# Nanobody mutations at the surface of a 3-hydroxyacyl-CoA dehydrogenase domain

The surface this nanobody covers spans a helical face and a neighbouring strand and loop. It belongs to a 3-hydroxyacyl-CoA dehydrogenase NAD binding domain-containing protein from a marine sediment metagenome. All structures, and all gains and losses in binding, are computational estimates rather than measurements.

Target: MQLADIKNISVIGAGTMGRGIGLTYAWGGYQVVLHDTSDTILNNAMSHVRDDLETVADGGLISPDGIGEILSRITMTTDLKRAVKEADFVTEAVIENIKMV

Starting nanobody: QVQLVESGGGSVQPGESLRLSCQASGRISSLDSVAWYRQAPGKQRELVARIFTGGGILYGDSAWGRFTISRDNTRNTVYLQMTSLNVEDTAVYYCNGQKRIRPRSDETYDYWGRGTQVTVSS

Predicted complex (target, then binder):
């Protein structure tokens, strides 16, 4: 599989770092599944991604029409098995742990 | 402020499909998101799916692969299309709308409908 063949990315953890990673991939054209154990965290993550995209569009970096397209690439779930089932690549957003390992 | 009214519930047999509607009395586009929840007898209320204004969908565990949430702003309505129903889907289904208290706030006002019964039995 070439890098250009990667289409589906799963991000595990939807805190500040995870939602930023998810936004970056969705902006890059990937289909993103964003996972967290808390649906409240996922709800907030989507709202913040939209806020960030609106800011970027206000700054002229994307068209306002492009916000919906980017958001449509993000799906969220609390179910880890489903989050990773069709992933070409899985990343963990454990950077909030400051790489404590 | 916003009233939500569910419809489309009823009795069906296992394997059948059903479409629920949530219609808003106010502007549904003024909400930041709309969701379907359900509560089966003796169980806690659980998220089925949430659709965000502008795009994005959150699926609960029970909905993945079988249920689809969609919004029609011109009809002021959010739909839940349910397929491949089984007995475990029997519940009261509630529409929920959320509106952020202020721009960029994590706090929301929540609006709830009164629910519509879905019964799946042979």
């Amino acid at each position: 599989m070439q890098l250009a063949d990667i289409k589906n990315i799963s991000v595990i953890g939807a805190g500040t770092m995870g939602r930023g990673i998810g936004l970056t991939y969705a902006w890059g054209g990937y289909q993103v599944v964003l996972h967290d154990t808390s649906d409240t965290i996922l709800n907030n993550a989507m709202s913040h991604v939209r806020d960030d995209l609106e800011t970027v569009a206000d700054g002229g970096l994307i068209s306002p029409d492009g916000i919906g397209e980017i958001l449509s690439r993000i799906t969220m779930t609390t179910d880890l098995k489903r989050a990773v089932k069709e992933a070409d690549f899985v990343t963990e957003a454990v950077i909030e742990n400051i790489k404590m390992v | 402020q916003v009233q939500l009214v569910e419809s489309g519930g009823g009795s069906v047999q296992p394997g059948e499909s059903l479409r629920l509607s949530c219609q808003a009395s106010g502007r549904i586009s003024s909400l930041d998101s709309v969701a379907w929840y359900r509560q089966a007898p003796g169980k806690q209320r659980e998220l089925v799916a949430r659709i965000f204004t502008g795009g994005g969908i959150l699926y609960g565990d029970s909905a993945w692969g079988r249920f689809t949430i969609s919004r029609d702003n011109t009809r002021n309505t959010v739909y839940l299309q349910m397929t491949s129903l089984n007995v475990e889907d029997t519940a009261v289904y509630y529409c929920n709308g959320q509106k952020r208290i202020r721009p960029r706030s994590d706090e929301t006002y929540d609006y709830w409908g009164r629910g519509t019964q879905v019964t799946v039995s042979s």

Numbering is sequential along each chain and follows no antibody scheme. Mutated residues always belong to the binder, and the residues they contact belong to the target. Both chains have an R50. Each mutant is compared with the working design, the best so far, which is initially the starting nanobody.

## F52->L + T53->I + R100->K

In CDR2, F52 packs on target N43, M46 and M76, and T53 makes a backbone hydrogen bond to target R50. R100 in CDR3 forms a salt bridge with D51. The predicted result is a large loss of binding relative to the working design. No reliable pose emerges, but leucine may cover the methionines less well than an aromatic ring.

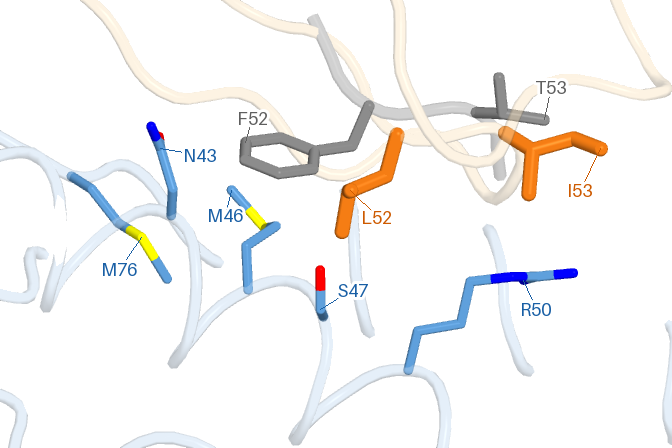
F52->L and T53->I near target N43, M46, R50 and M76, with old side chains gray, new ones orange and target residues blue. The close-ups each come from a single predicted structure, whose polar contacts are dashed; the text goes by what most predictions agree on, which may be fewer bonds.

## D32->E + F52->D + D106->Q

D32 in CDR1 pairs with target R50, F52 lies against the methionines, and D106 in CDR3 touches N44 and hydrogen-bonds to H48. Computed affinity is sharply lowered. The binder cannot be placed with confidence; burying aspartate against methionine is a plausible cost.

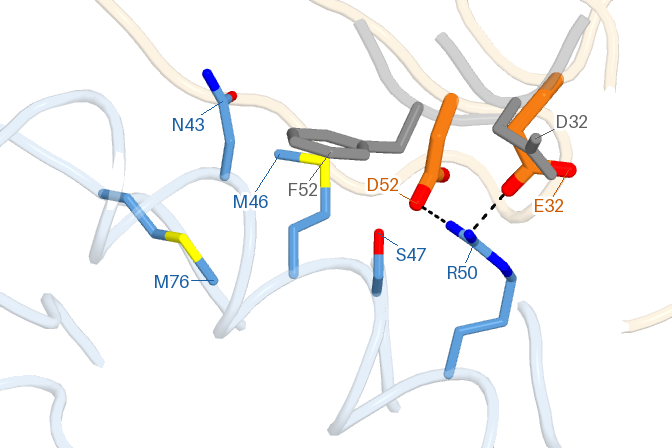
F52->D and D32->E near target N43, M46, R50 and M76.

## L31->M + R104->N + D106->P

L31 has no steady contact, R104 in CDR3 hydrogen-bonds to target T55 and the D51 backbone, and D106 meets N44 and H48. These mutations shift predicted binding very unfavorably, and the pose is uncertain. Asparagine lacks arginine's reach and charge, and proline may distort the loop.

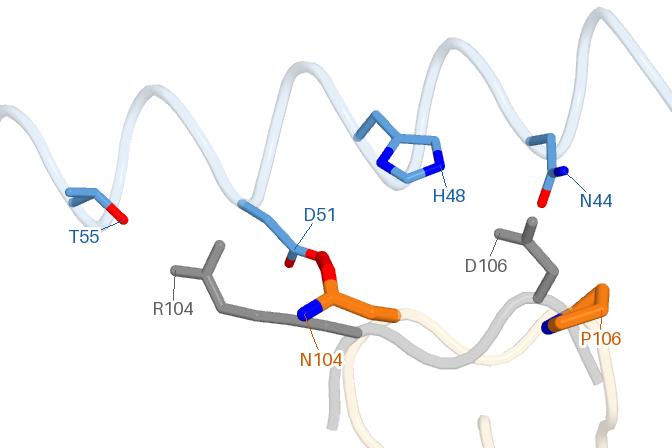
R104->N and D106->P near target N44, H48, D51 and T55.

## G54->F + G56->S + K99->R

In CDR2, G54 only grazes target G68 and L71, and G56 grazes M46, L71 and I74. K99 has no stable partner. Predicted affinity turns out higher, and this mutant becomes the working design.

F54 packs on target M46, R50 and L71, and S56 on M46, while R99 stays out of contact. Filling the space beside the glycines probably outweighs the loss of F52 packing and the I57 backbone bond at M76, and of Y59 packing at T75.

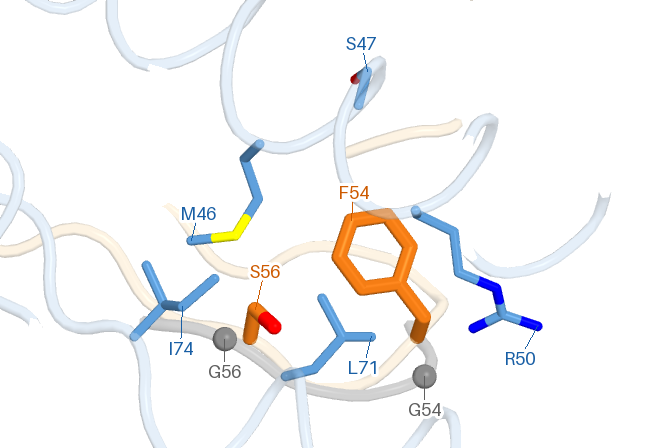
G54->F and G56->S near target M46, R50, L71 and I74.

## R50->K + L58->R + Y59->L

Binder R50 hydrogen-bonds to target N43, L58 packs on L42 and M76, and Y59 brushes M76 and T77. This form is predicted to grip the target far less tightly. Without a dependable pose the cause is open, though arginine at 58 would bring charge to a nonpolar patch.

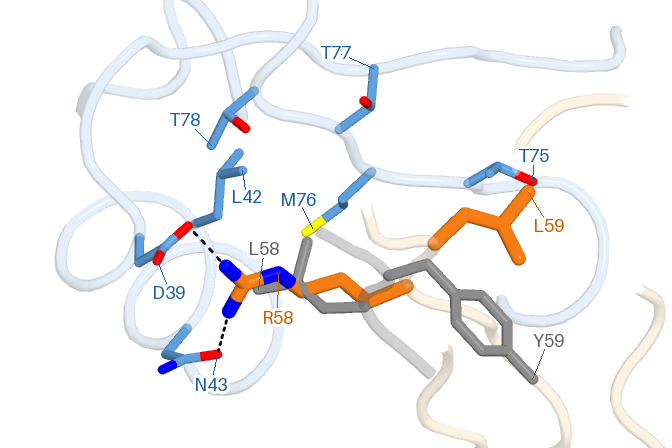
L58->R and Y59->L near target L42, M76 and T77.

## F52->Q + F54->V + S56->Y

F52 rests on target N43 and M46, F54 on M46, R50 and L71, and S56 on M46. The mutations make modelled binding weaker.

Q52 hydrogen-bonds to N43 and S47, and Y56 packs on M46, T75 and M76 and bonds to the M76 backbone. V54, however, reaches only target R50. The added contacts apparently do not make up for losing the rings at 52 and 54.

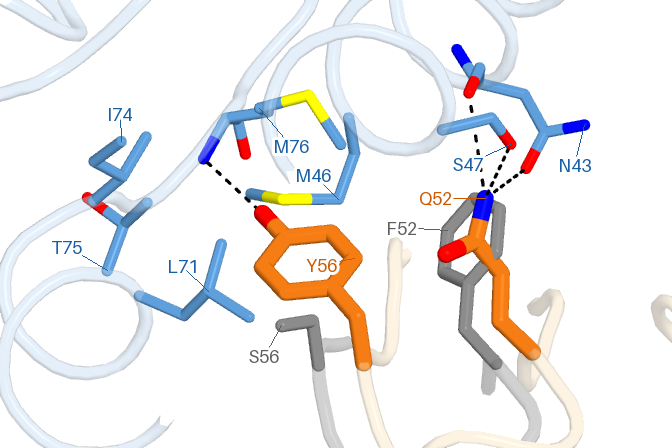
S56->Y and F52->Q near target N43, M46, S47, T75 and M76.

## F54->G + S56->G + R104->G

F54 and S56 both cover target M46, while R104 contacts D51 and forms a salt bridge with D52. The computed result is a large loss relative to the working design.

All three glycines make only glancing contact. Some starting interactions return, including the bridge from D32 to target R50, but they seem a poor exchange for the lost packing and the arginine's hold on the acidic helix.

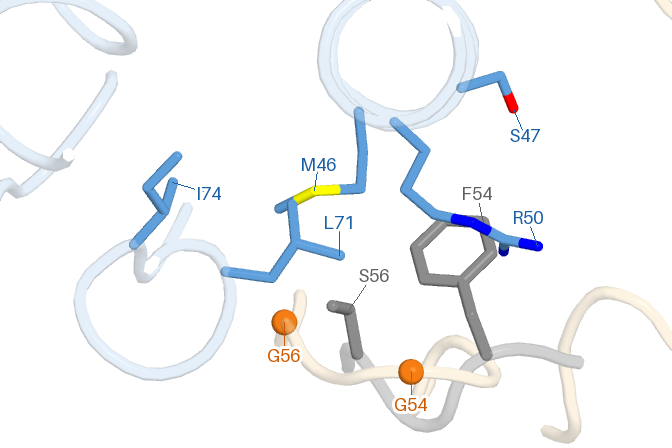
F54->G and S56->G near target M46, R50, L71 and I74.

## F52->V + F54->A + L58->V

Between them, F52, F54 and L58 cover nonpolar target L42, M46, L71 and M76. Expected affinity is greatly lowered, and no convincing pose is found. The replacements are all hydrophobic but smaller, which suggests that this patch needs bulk too.

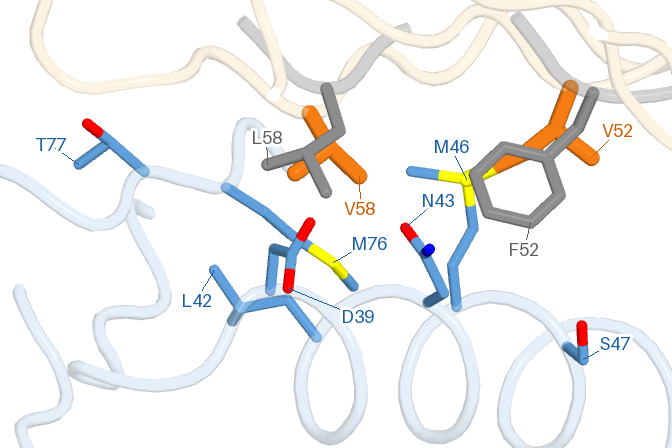
L58->V and F52->V near target L42, N43, M46 and M76.

## F52->W + D106->L + E107->D

F52 packs on target N43 and M46, D106 meets N44 and H48, and E107 has no lasting contact. These mutations shift predicted binding favorably and are carried forward.

W52 adds packing on M76, and L106 lies on S47, H48 and D51; D107 has no steady partner. The bridge from D32 to target R50 returns and S56 bonds to the L71 backbone, although R100 loses its bridge to D51. The larger ring may fit the methionines better, and leucine removes a negative charge near an acidic helix, but their contributions are not separated.

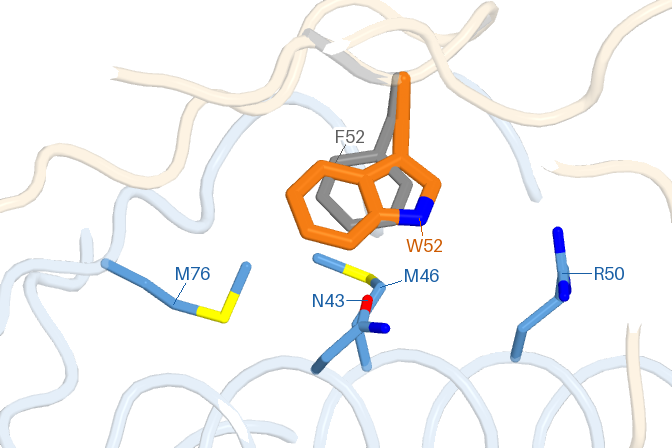
F52->W near target N43, M46, R50 and M76, with the old binder laid onto the new pose.

## D32->N + W52->E + F54->G

D32 pairs with target R50, W52 covers N43, M46 and M76, and F54 covers M46, G68 and L71. Computed affinity turns out much lower. The pose is unresolved, but giving up a salt bridge and both rings probably removes much of the anchorage.

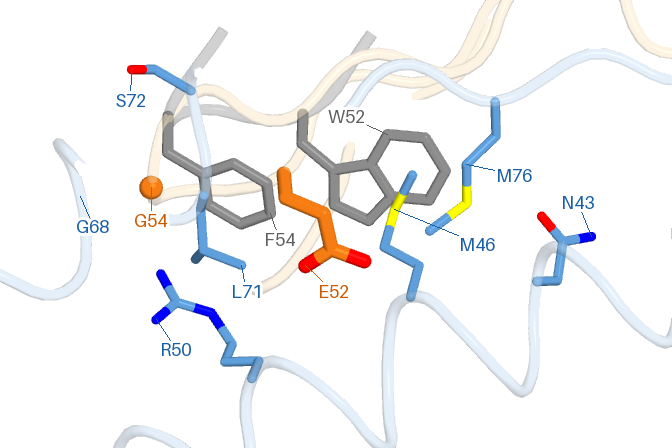
F54->G and W52->E near target M46, G68, L71 and M76.

## D32->S + I57->D + R104->F

D32 bridges to target R50, I57 pairs backbone to backbone with M76, and R104 now forms salt bridges with D51, E54 and D58. This form is expected to grip much less tightly and has no trustworthy pose. Neither serine nor phenylalanine can form salt bridges, a likely part of the loss.

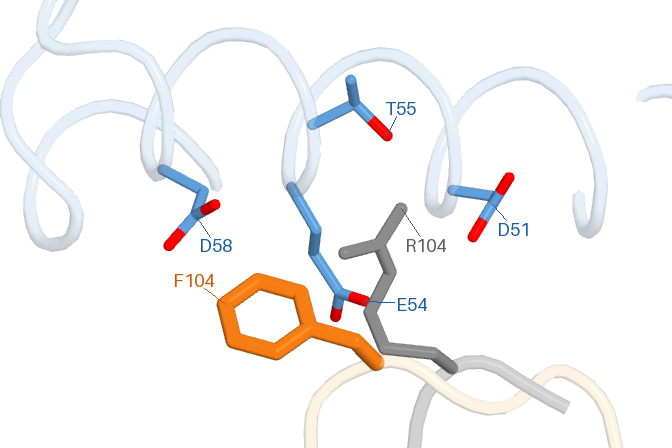
R104->F near target D51, E54, T55 and D58.

## R50->Y + L58->Y + Q98->M

Binder R50 now only skims target N43, Q98 in CDR3 hydrogen-bonds to N43, and L58 sits on L42 and M76. The mutations make predicted binding far weaker, with no settled placement. The tyrosines may crowd the site, and methionine cannot reproduce the glutamine's hydrogen bond.

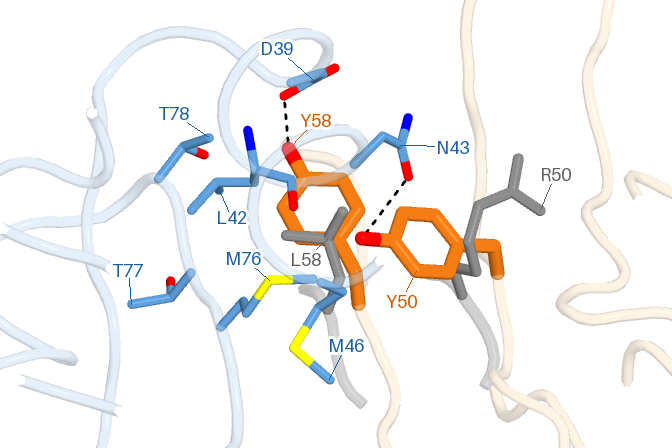
L58->Y and binder R50->Y near target L42, N43 and M76.

## R50->H + F54->Y + Q98->L

Binder R50 and Q98 both adjoin target N43, and F54 packs on M46, G68 and L71. The modelled result is a large loss, and the binder's position is unclear. Polar contact with N43 may matter, or the added hydroxyl at 54 may fit poorly.

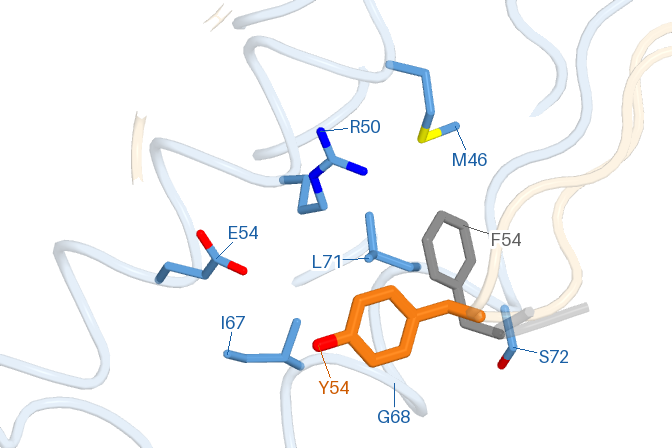
F54->Y near target M46, G68 and L71.

## W52->F + I57->W + Y59->M

W52 touches target N43, M46 and M76, and I57 bonds to the M76 backbone. Y59 packs on T75 and R82 and makes backbone hydrogen bonds along M76 to T78. Predicted affinity is steeply lowered.

F52 keeps the methionines but loses N43. W57 adds packing on T75, while M59 gives up the tyrosine's packing and the T78 bond. F54 also leaves M46, and S56 loses its bonds to L71 and I74, suggesting that CDR2 as a whole sits less well.

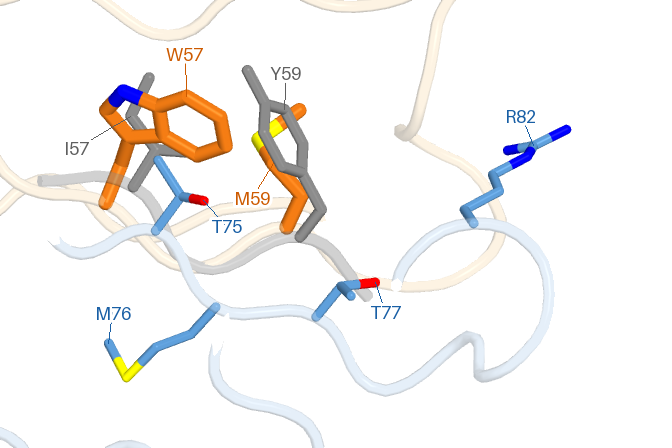
Y59->M and I57->W near target T75, M76, T77 and R82.

## I28->L + S30->N + V34->M

None of these CDR1 residues touches the target steadily. The mutations shift computed binding favorably and enter the working design. The new residues also stay clear of the target, so contacts do not explain the gain; an effect on loop shape is possible.

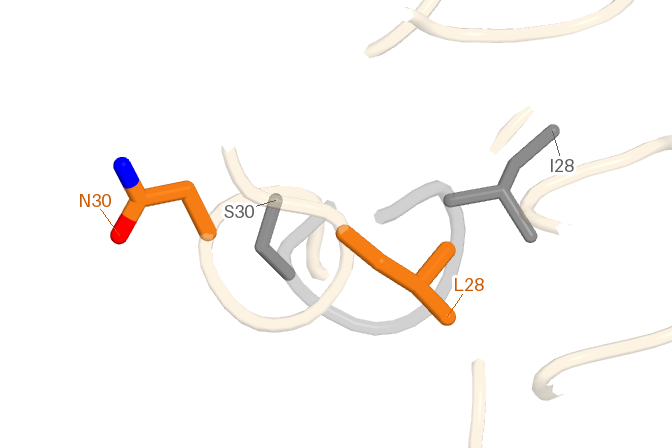
I28->L and S30->N, with no target residue close enough to be drawn.

## T53->S + F54->G + S56->G

T53 has no persistent contact, F54 packs on target M46, R50, G68 and L71, and S56 hydrogen-bonds to the L71 and I74 backbone. Predicted affinity turns out far lower.

All three replacements touch the target only lightly, and Q98 loses its bond to N43. Binder R104 is retained this time, which strengthens the inference that F54 and S56 matter as a pair.

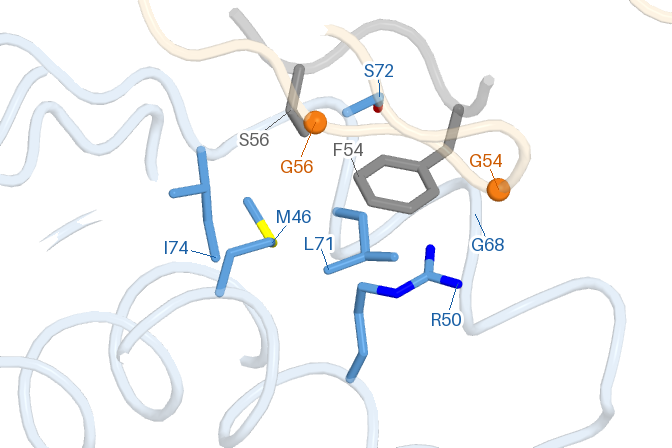
F54->G and S56->G near target M46, R50, G68, L71 and I74.

## The resulting design

The best design combines I28->L + S30->N + V34->M + F52->W + G54->F + G56->S + K99->R + D106->L + E107->D. It is predicted to bind far better than the starting nanobody, with a confidently modelled interface.

Final nanobody: QVQLVESGGGSVQPGESLRLSCQASGRLSNLDSMAWYRQAPGKQRELVARIWTFGSILYGDSAWGRFTISRDNTRNTVYLQMTSLNVEDTAVYYCNGQRRIRPRSLDTYDYWGRGTQVTVSS

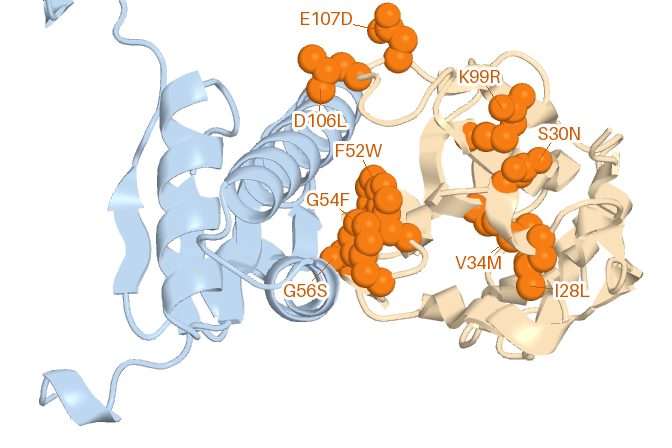
The whole final complex, with the target pale blue, the binder pale orange and side chains that differ from the start as orange spheres.

## What this target wants from a binder

The predictions favor bulky nonpolar CDR2 side chains over target L42, M46, L71 and M76: tryptophan at binder 52, phenylalanine at 54 and leucine at 58. Beside them, binder S56 bonds to exposed target backbone, I57 and Y59 pair with the strand at M76, and the Y59 ring covers T75 and R82.

On the helical face they favor complementary charges, with binder D32 against target R50 and binder R104 against D51, E54 and D58. Binder Q98 supplies a hydrogen bond to N43, and L106 packs along S47, H48 and D51.

They disfavor shrinking or charging the nonpolar CDR2 residues, returning 54 and 56 to glycine, and replacing binder D32, R50, Q98 or R104. Because every mutant combines several mutations, these preferences are inferences from groups, and no single substitution is tested alone.